Nanobody substitutions against an RNase H type-1 domain-containing protein

The target, from unclassified Elusimicrobiota: MKKEKKLRIFIDGGSRGNPGHGACGAVFYGASGAVLSEEGKYLGRCTNNFAEYSGLRLALASAARIGAEELEIFSDSELLVKQYNGEYRVKDAALASMMEVIRTAAAGFKAVSLAHVPRAKNKEADRLVNRILDNARHAAPALDKTLAEENAPASKQAELF

The starting nanobody, numbered sequentially like the target: EVQLVESGGGLVQPGGSLRLSCTTSTSLIFDLDIGWYRQAPGKQRELVASIFGDGSTEYADSMKGRFTISRDNARNTVFLEMNNLTTEDTAVYYCNAREGTATVDVYDYWGQGTQVTVSS

This is the structural model for those sequences.
């Protein structure tokens, strides 16, 4: 991938139920307006707002790996945008902790902006998130009550003795 | 790859308390659903408690009211506070983490386990 100093990034996050199984995604555009890459992640059980925050965190981490210096980030979550820009207070403990991680990551760039866009202008990020959610094999990643047959690490159990 | 290290197990008298810790190798603990499981000799491994990325929790019915799961995001650590222990709580306790991928598959990560023994 060609090193890009400036990126335009569209993010999205959502869940099926609130809470429910969630996903986030980010679509990266270079100076030419062509899609450079897409990044997505299944999040397990979470709220819609948690998924939206996760999209921003994913975008910042990916942009850092690309070596970008300036980021224009777009989200269809008015709450995320206003909370990031300091217009709304973050009262939820998990979201507040995540916002601290987000702000630390953002400080590593020369410039970061986060602006709201209508959902109709966020189609590619929305499509990515929905593709992940549509393919989910687990309705919620509630941990199984019994894992002895499928996921137990038999060798690790023997080593613990 | 996520590594999990449990600690805090040991010998305790009935009615006593213990605090188990599970430290993760990742600073991205928000991406993980984390659960405590236990396995007594001759029994299947069973879920004790879960904490999800958004901080919400769930407990197995038999643990309700006695055990508390919590998370310290800054230290990448999940705790299990166990109170009013009985001999039926004797088991190896395991930390599990699940992390999703872009293809909706999940990876399971397991710790080595920590022994809890409740005996007079």
């Amino acid at each position: 991938m060609k090193k890009e100093k400036k990126l335009r990034i569209f993010i999205d996050g959502g869940s099926r139920g609130n809470p429910g199984h969630g996903a986030c995604g980010a679509v990266f555009y270079g100076a030419s307006g062509a899609v450079l890459s897409e990044e997505g992640k299944y999040l397990g059980r979470c709220t819609n707002n948690f998924a939206e925050y996760s999209g921003l965190r994913l975008a910042l981490a990916s942009a850092a790996r690309i070596g970008a210096e300036e980021l224009e980030i777009f989200s269809d979550s008015e709450l995320l945008v206003k909370q990031y820009n300091g217009e709304y207070r973050v009262k939820d403990a998990a979201l507040a902790s995540m916002m601290e991680v987000i702000r630390t990551a953002a400080a590593g760039f020369k410039a970061v902006s986060l602006a709201h866009v209508p959902r109709a202008k966020n189609k590619e990020a929305d499509r990515l998130v929905n593709r992940i959610l549509d393919n989910a094999r687990h309705a919620a990643p509630a941990l199984d009550k019994t894992l002895a047959e499928e996921n137990a690490p038999a060798s690790k159990q023997a080593e613990l003795f | 790859e996520v590594q999990l290290v449990e600690s805090g197990g040991g010998l305790v008298q009935p009615g006593g308390s213990l605090r188990l810790s599970c430290t993760t190798s990742t600073s991205l603990i928000f991406d993980l659903d984390i659960g405590w499981y236990r396995q007594a000799p001759g029994k299947q491994r069973e879920l004790v408690a879960s904490i999800f990325g958004d901080g919400s929790t769930e407990y197995a019915d038999s643990m309700k009211g006695r055990f508390t799961i919590s998370r310290d995001n800054a230290r990448n650590t999940v705790f299990l506070e166990m109170n009013n222990l009985t001999t039926e709580d004797t088991a190896v306790y395991y930390c599990n983490a699940r992390e999703g991928t872009a293809t909706v598959d999940v990876y399971d990560y397991w710790g080595q386990g920590t022994q809890v023994t409740v005996s007079s």

Every structure and outcome here was computed, and none was measured.

1. The first trial made L28→Y + F52→H in the nanobody. L28, in CDR1, grazed target R57, and F52, in CDR2, lay against target R45. The pair was predicted to be helpful and was kept. In a shifted pose, H52 still met R45, while Y28 rested on target R57 and V101. The larger ring probably reached helical surface that leucine had missed.

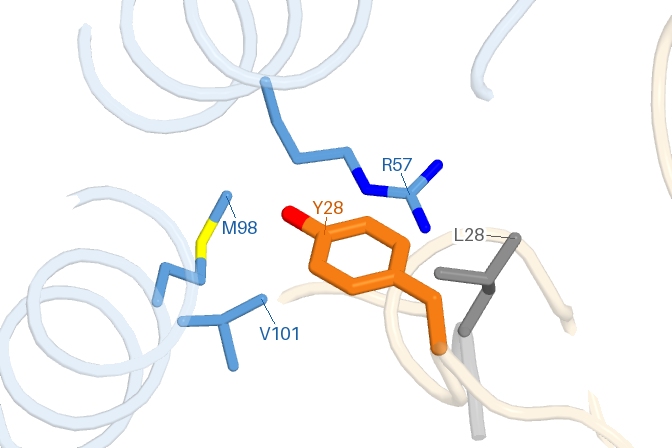
L28→Y beside target R57, M98 and V101, with the old side chain gray, the new one orange and target residues blue. In every panel, a dashed line is a polar contact in that particular model; the text goes by what most predictions agree on, which may be fewer bonds.

2. Next came D31→V + E58→S + G100→V. D31 formed salt bridges with target K41 and R57, E58 formed one with target R45, and G100, in CDR3, brushed target K41 and Y42. This was predicted to be very harmful. No reliable complex emerged, perhaps because two acids were removed from a positively charged surface.

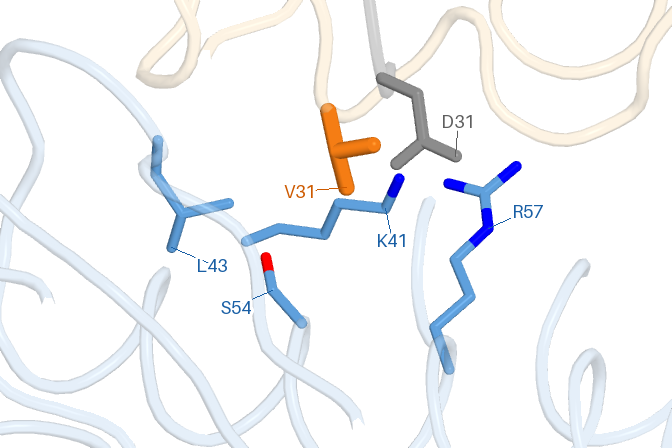
D31→V near target K41, L43, S54 and R57.

3. F30→N + G100→Q + V104→D changed CDR1 and CDR3 together. F30 nestled against target F50, S97 and M98, G100 made only glancing contact, and V104 touched target N135. The prediction was strongly harmful, with no dependable pose. Replacing two hydrophobic side chains with polar ones may have weakened the packing, though no single substitution could be blamed.

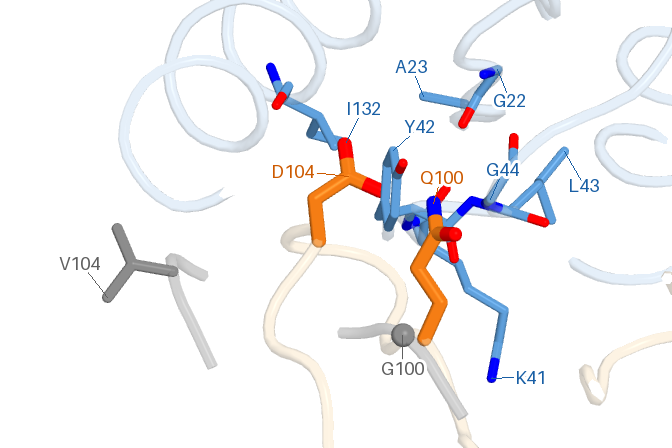
V104→D and G100→Q, laid onto the earlier design's pose, near target K41, Y42, L43, G44 and I132.

4. In Y28→F + D31→N + V104→I, the residues replaced were the ring on target R57 and V101, the acid bridging target K41 and R57, and the valine on target N135. Conservative as they looked, these substitutions were predicted to be very harmful. The nanobody could not be placed with confidence. Losing the charge of D31 was one plausible cause, as in trial 2.

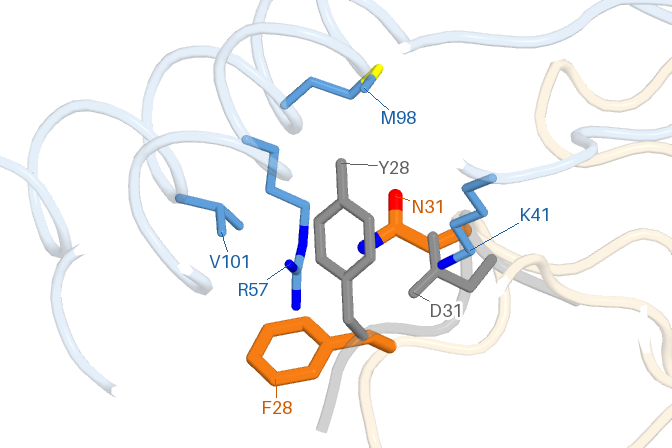
Y28→F and D31→N near target K41, R57, M98 and V101.

5. Y28→L + A102→S restored the original leucine in place of the ring on target R57 and V101, and altered a CDR3 alanine lying against target G40. The result was predicted to be harmful. The pose moved, and S102 still met G40, but L28 lost V101 and only skimmed R57. That suggested the tyrosine had contributed to the gain in trial 1.

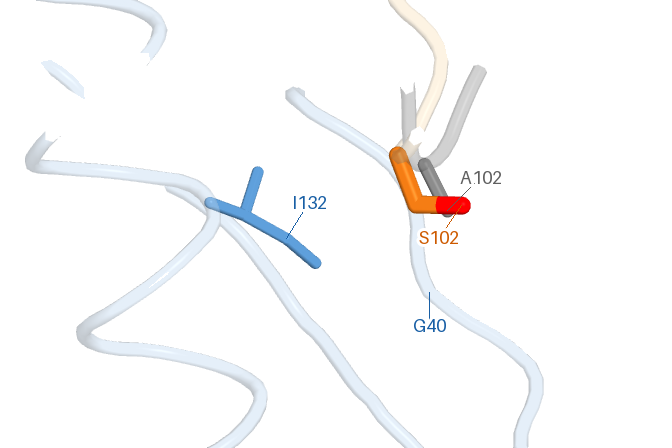
A102→S near target G40 and I132.

6. D54→E + R98→K preserved both charges. D54, in CDR2, sat against target C46 and F50 and hydrogen-bonded to the backbone of target T47, while R98, in CDR3, lightly touched target L143 and D144. The pair was predicted to be severely harmful and gave no trustworthy pose. Backbone hydrogen bonds need precise geometry, so glutamate may have been too long.

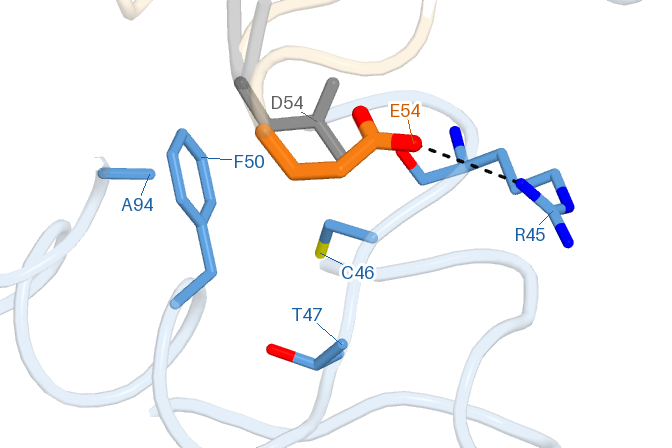
D54→E near target R45, C46, T47, F50 and A94.

7. Then came H52→F + E58→S + G100→Y. H52 lay on target R45, E58 formed a salt bridge with it, and G100 hardly reached target K41 and Y42. This combination was predicted to be helpful and became the best design so far. F52 kept the R45 contact, S58 had no steady partner, and Y100 spread over target Y42, L43, G44 and L143. As the pose shifted, nanobody D31 lost its packing against target K41, E99 its salt bridge to K41, and T101 its backbone hydrogen bond to target Y42. The new aromatic surface probably outweighed those losses, and the E58 salt bridge was evidently dispensable here.

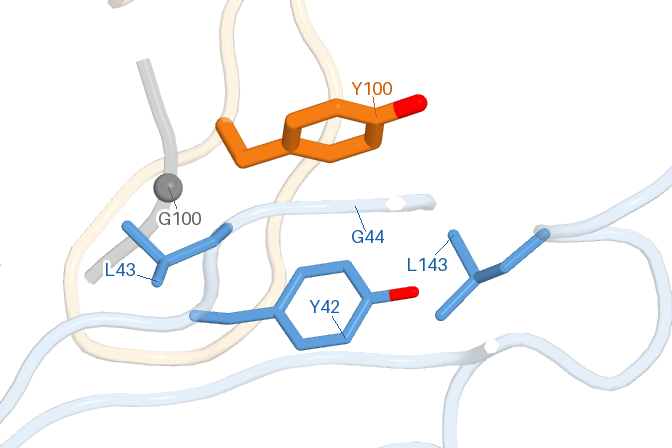
G100→Y against target Y42, L43, G44 and L143.

8. R98→Q + Y100→F altered an arginine that now grazed target T146 and L147, and the tyrosine covering target Y42, L43, G44 and L143. Together they were predicted to be very harmful. F100 kept all but L143, which in the rearranged complex met nanobody Y37, L47, F52 and Q98. Q98 also hydrogen-bonded to the backbone of target A142, while nanobody F30 lost target A94. These contacts did not clearly explain so large a drop.

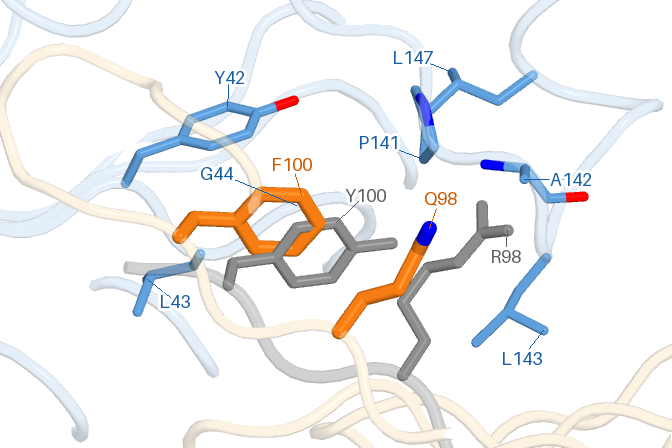
Y100→F and R98→Q near target Y42, L43, G44, A142 and L143.

9. R98→M + V106→F replaced two CDR3 residues at the fringe of the interface, R98 by target T146 and L147, and V106 by target L143. A strongly harmful effect was predicted. The pose shifted, M98 just reached T146, F106 met target Q157, and nanobody F52 gained L143. Again, added contacts did not mean a better design, and the arginine may have mattered more than its light touch implied.

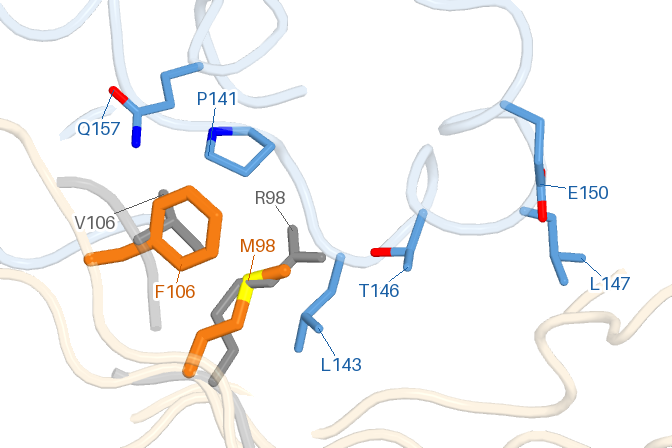
R98→M and V106→F near target L143, T146, L147, E150 and Q157.

10. D33→S + D54→N neutralized two acids. D33, in CDR1, had no steady target contact, whereas D54 held target C46, F50 and the T47 backbone. This was predicted to be very harmful, leaving no credible pose. Asparagine nearly matches aspartate in shape but accepts hydrogen bonds less strongly, so position 54 may have needed charge as well as the proper length.

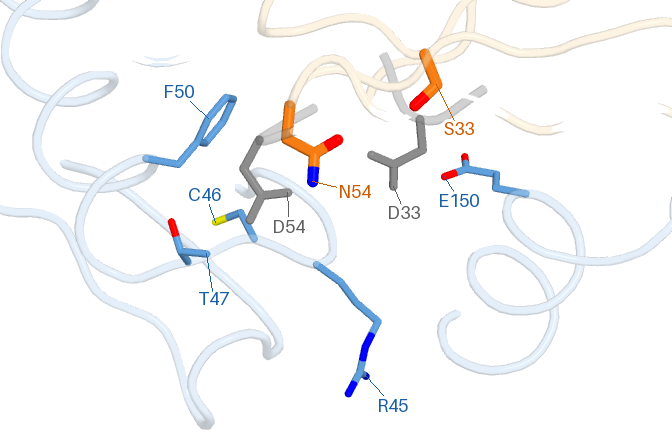
D54→N and D33→S near target R45, C46, T47, F50 and E150.

11. D33→V + S50→V put valines at a CDR1 and a CDR2 position, neither of which steadily touched the target. The pair was predicted to be helpful and was carried forward. V33 brushed target L43, and V50 brushed target L147. In the adjusted pose, nanobody D31 traded its salt bridge with target K41 for packing, E99 regained its bridge to K41, and Y100 made a backbone hydrogen bond to K41. Small hydrophobic side chains may have suited the nearby leucines and helped seat the loops.

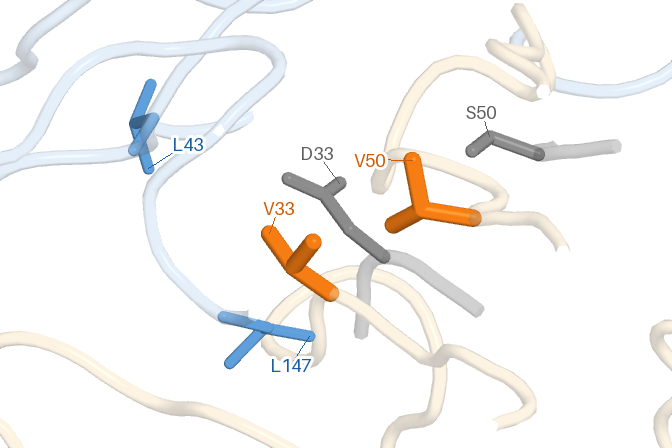
D33→V and S50→V near target L43 and L147.

12. Y28→I + F30→S removed two CDR1 rings. Y28 rested on target R57 and V101, and F30 on target F50, A94, S97 and M98. The prediction was severely harmful. The pose moved, with I28 keeping only R57 and S30 only F50. The smaller side chains apparently could not span the neighboring helices.

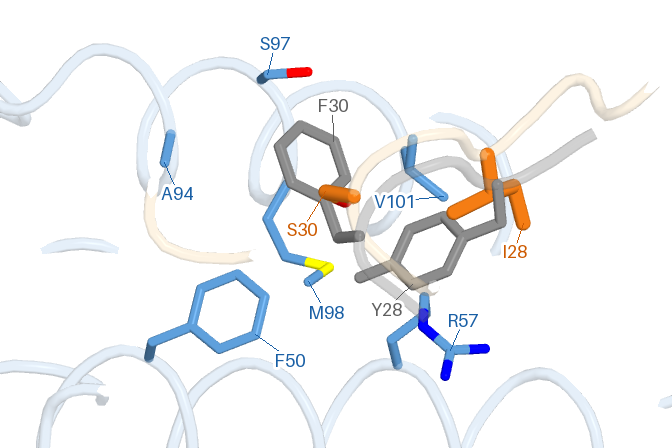
F30→S and Y28→I near target F50, R57, A94, S97, M98 and V101.

13. V104→L + Y107→D changed a valine lying against target Y42, N135 and A136, and a CDR3 tyrosine with no steady partner. This was predicted to be harmless, but no better, and was not kept. Despite a shift in pose, L104 held the same neighbors and D107 stayed free, while nanobody F52 gained target L147. Position 104 seemed to have room for a slightly larger hydrophobe.

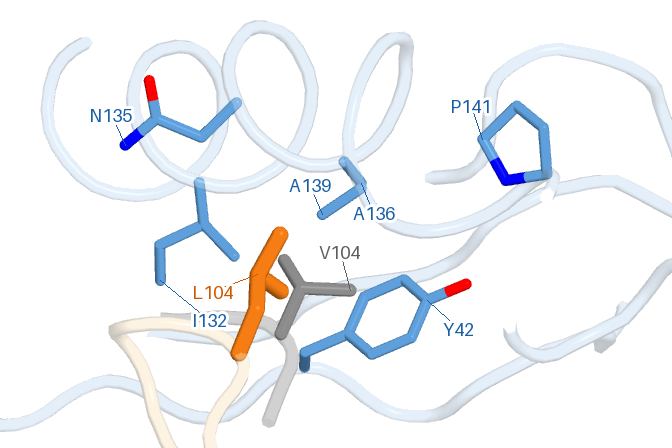
V104→L near target Y42, I132, N135 and A136.

14. Y100→R + T101→V addressed the middle of CDR3. Y100 covered target Y42, L43 and G44 and made its backbone hydrogen bond to target K41, while T101 was again paired backbone to backbone with Y42. The substitutions were predicted to be very harmful. R100 kept only Y42 and found a salt bridge with target D144, and V101 lost steady contact. Nanobody E99 lost its K41 bridge and A102 left target G40, although D31 recovered a K41 bridge and F52 reached target L147. The loop seemed to have peeled away from the target strand.

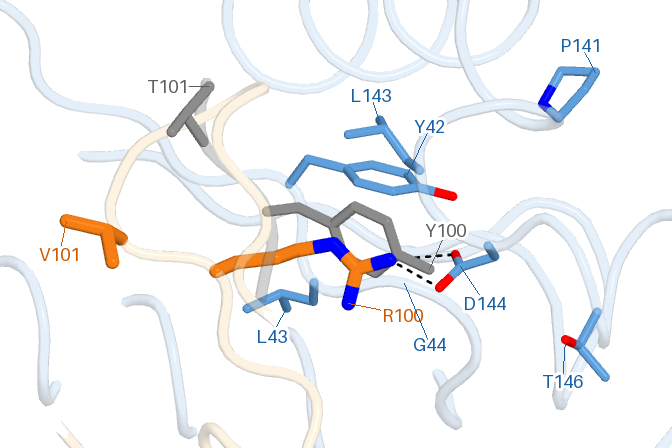
Y100→R and T101→V near target Y42, L43, G44 and D144.

15. G53→R + D54→E + Y100→R replaced a CDR2 glycine grazing target F50, the aspartate bonded to the target T47 backbone, and the tyrosine along target K41 to G44. The trio was predicted to be strongly harmful, and no reliable complex was found. Two substitutions had already appeared in poor variants, and an arginine at 53 may have added crowding.

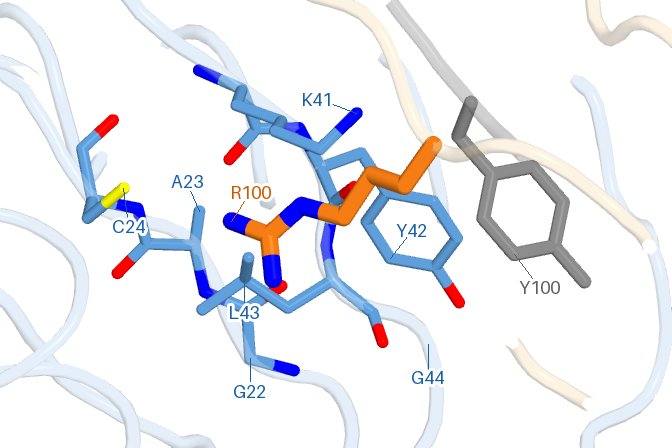
Y100→R, laid onto the earlier design's pose, near target K41, Y42, L43 and G44.

16. Y28→L + Y100→G returned two positions to their starting residues, removing the rings on target R57 and V101 and on target Y42, L43 and G44. This was predicted to be very harmful. In a shifted pose, L28 only skimmed R57, and G100 only skimmed target K41 and Y42. The tyrosines, taken together, thus appeared central to the improvement.

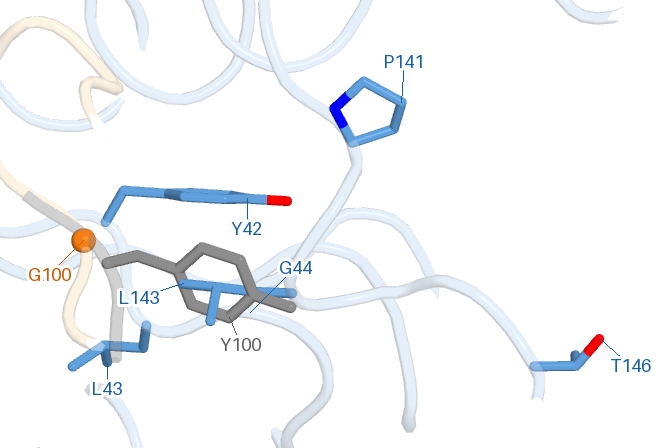
Y100→G near target Y42, L43, G44 and L143.

The best design overall came from trial 11 and carried L28→Y + D33→V + S50→V + E58→S + G100→Y. It had a confidently modelled interface and was predicted to be far better than the start.

Its sequence: EVQLVESGGGLVQPGGSLRLSCTTSTSYIFDLVIGWYRQAPGKQRELVAVIFGDGSTSYADSMKGRFTISRDNARNTVFLEMNNLTTEDTAVYYCNAREYTATVDVYDYWGQGTQVTVSS

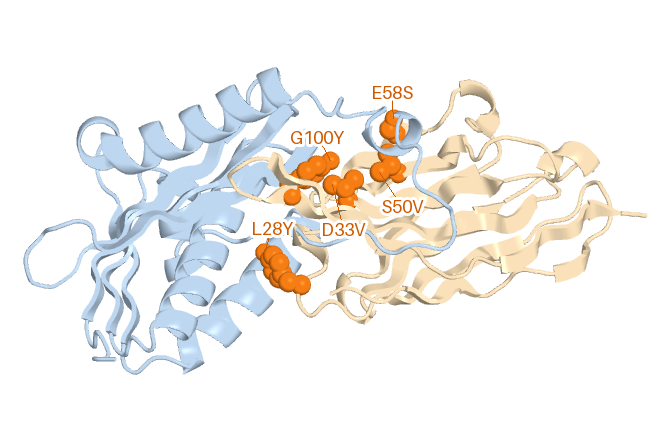
The final complex, with the target pale blue, the nanobody pale orange and side chains that differ from the start as orange spheres.

So what did this target want? The predictions favored aromatic rings at three nanobody positions: Y28 on target R57 and V101, F30 among target F50, A94, S97 and M98, and Y100 along target Y42 to G44. They favored a CDR3 lying close to that strand, with E99 bridging target K41, T101 paired with the Y42 backbone, and valine or leucine at 104.

Around this core, the predictions favored D54 at the target T47 backbone, D31 beside target K41, and small hydrophobes at 33 and 50. R98 also seemed worth keeping, as it met target T146 and L147 and bridged E150 in the final model. Positions 58 and 107 appeared more forgiving.

The changes to avoid, by these predictions, were shrinking the rings, putting arginine at 100, and replacing D31, D54 or R98, even with close relatives. Substitutions always came in groups, so each preference at a single position remains an inference.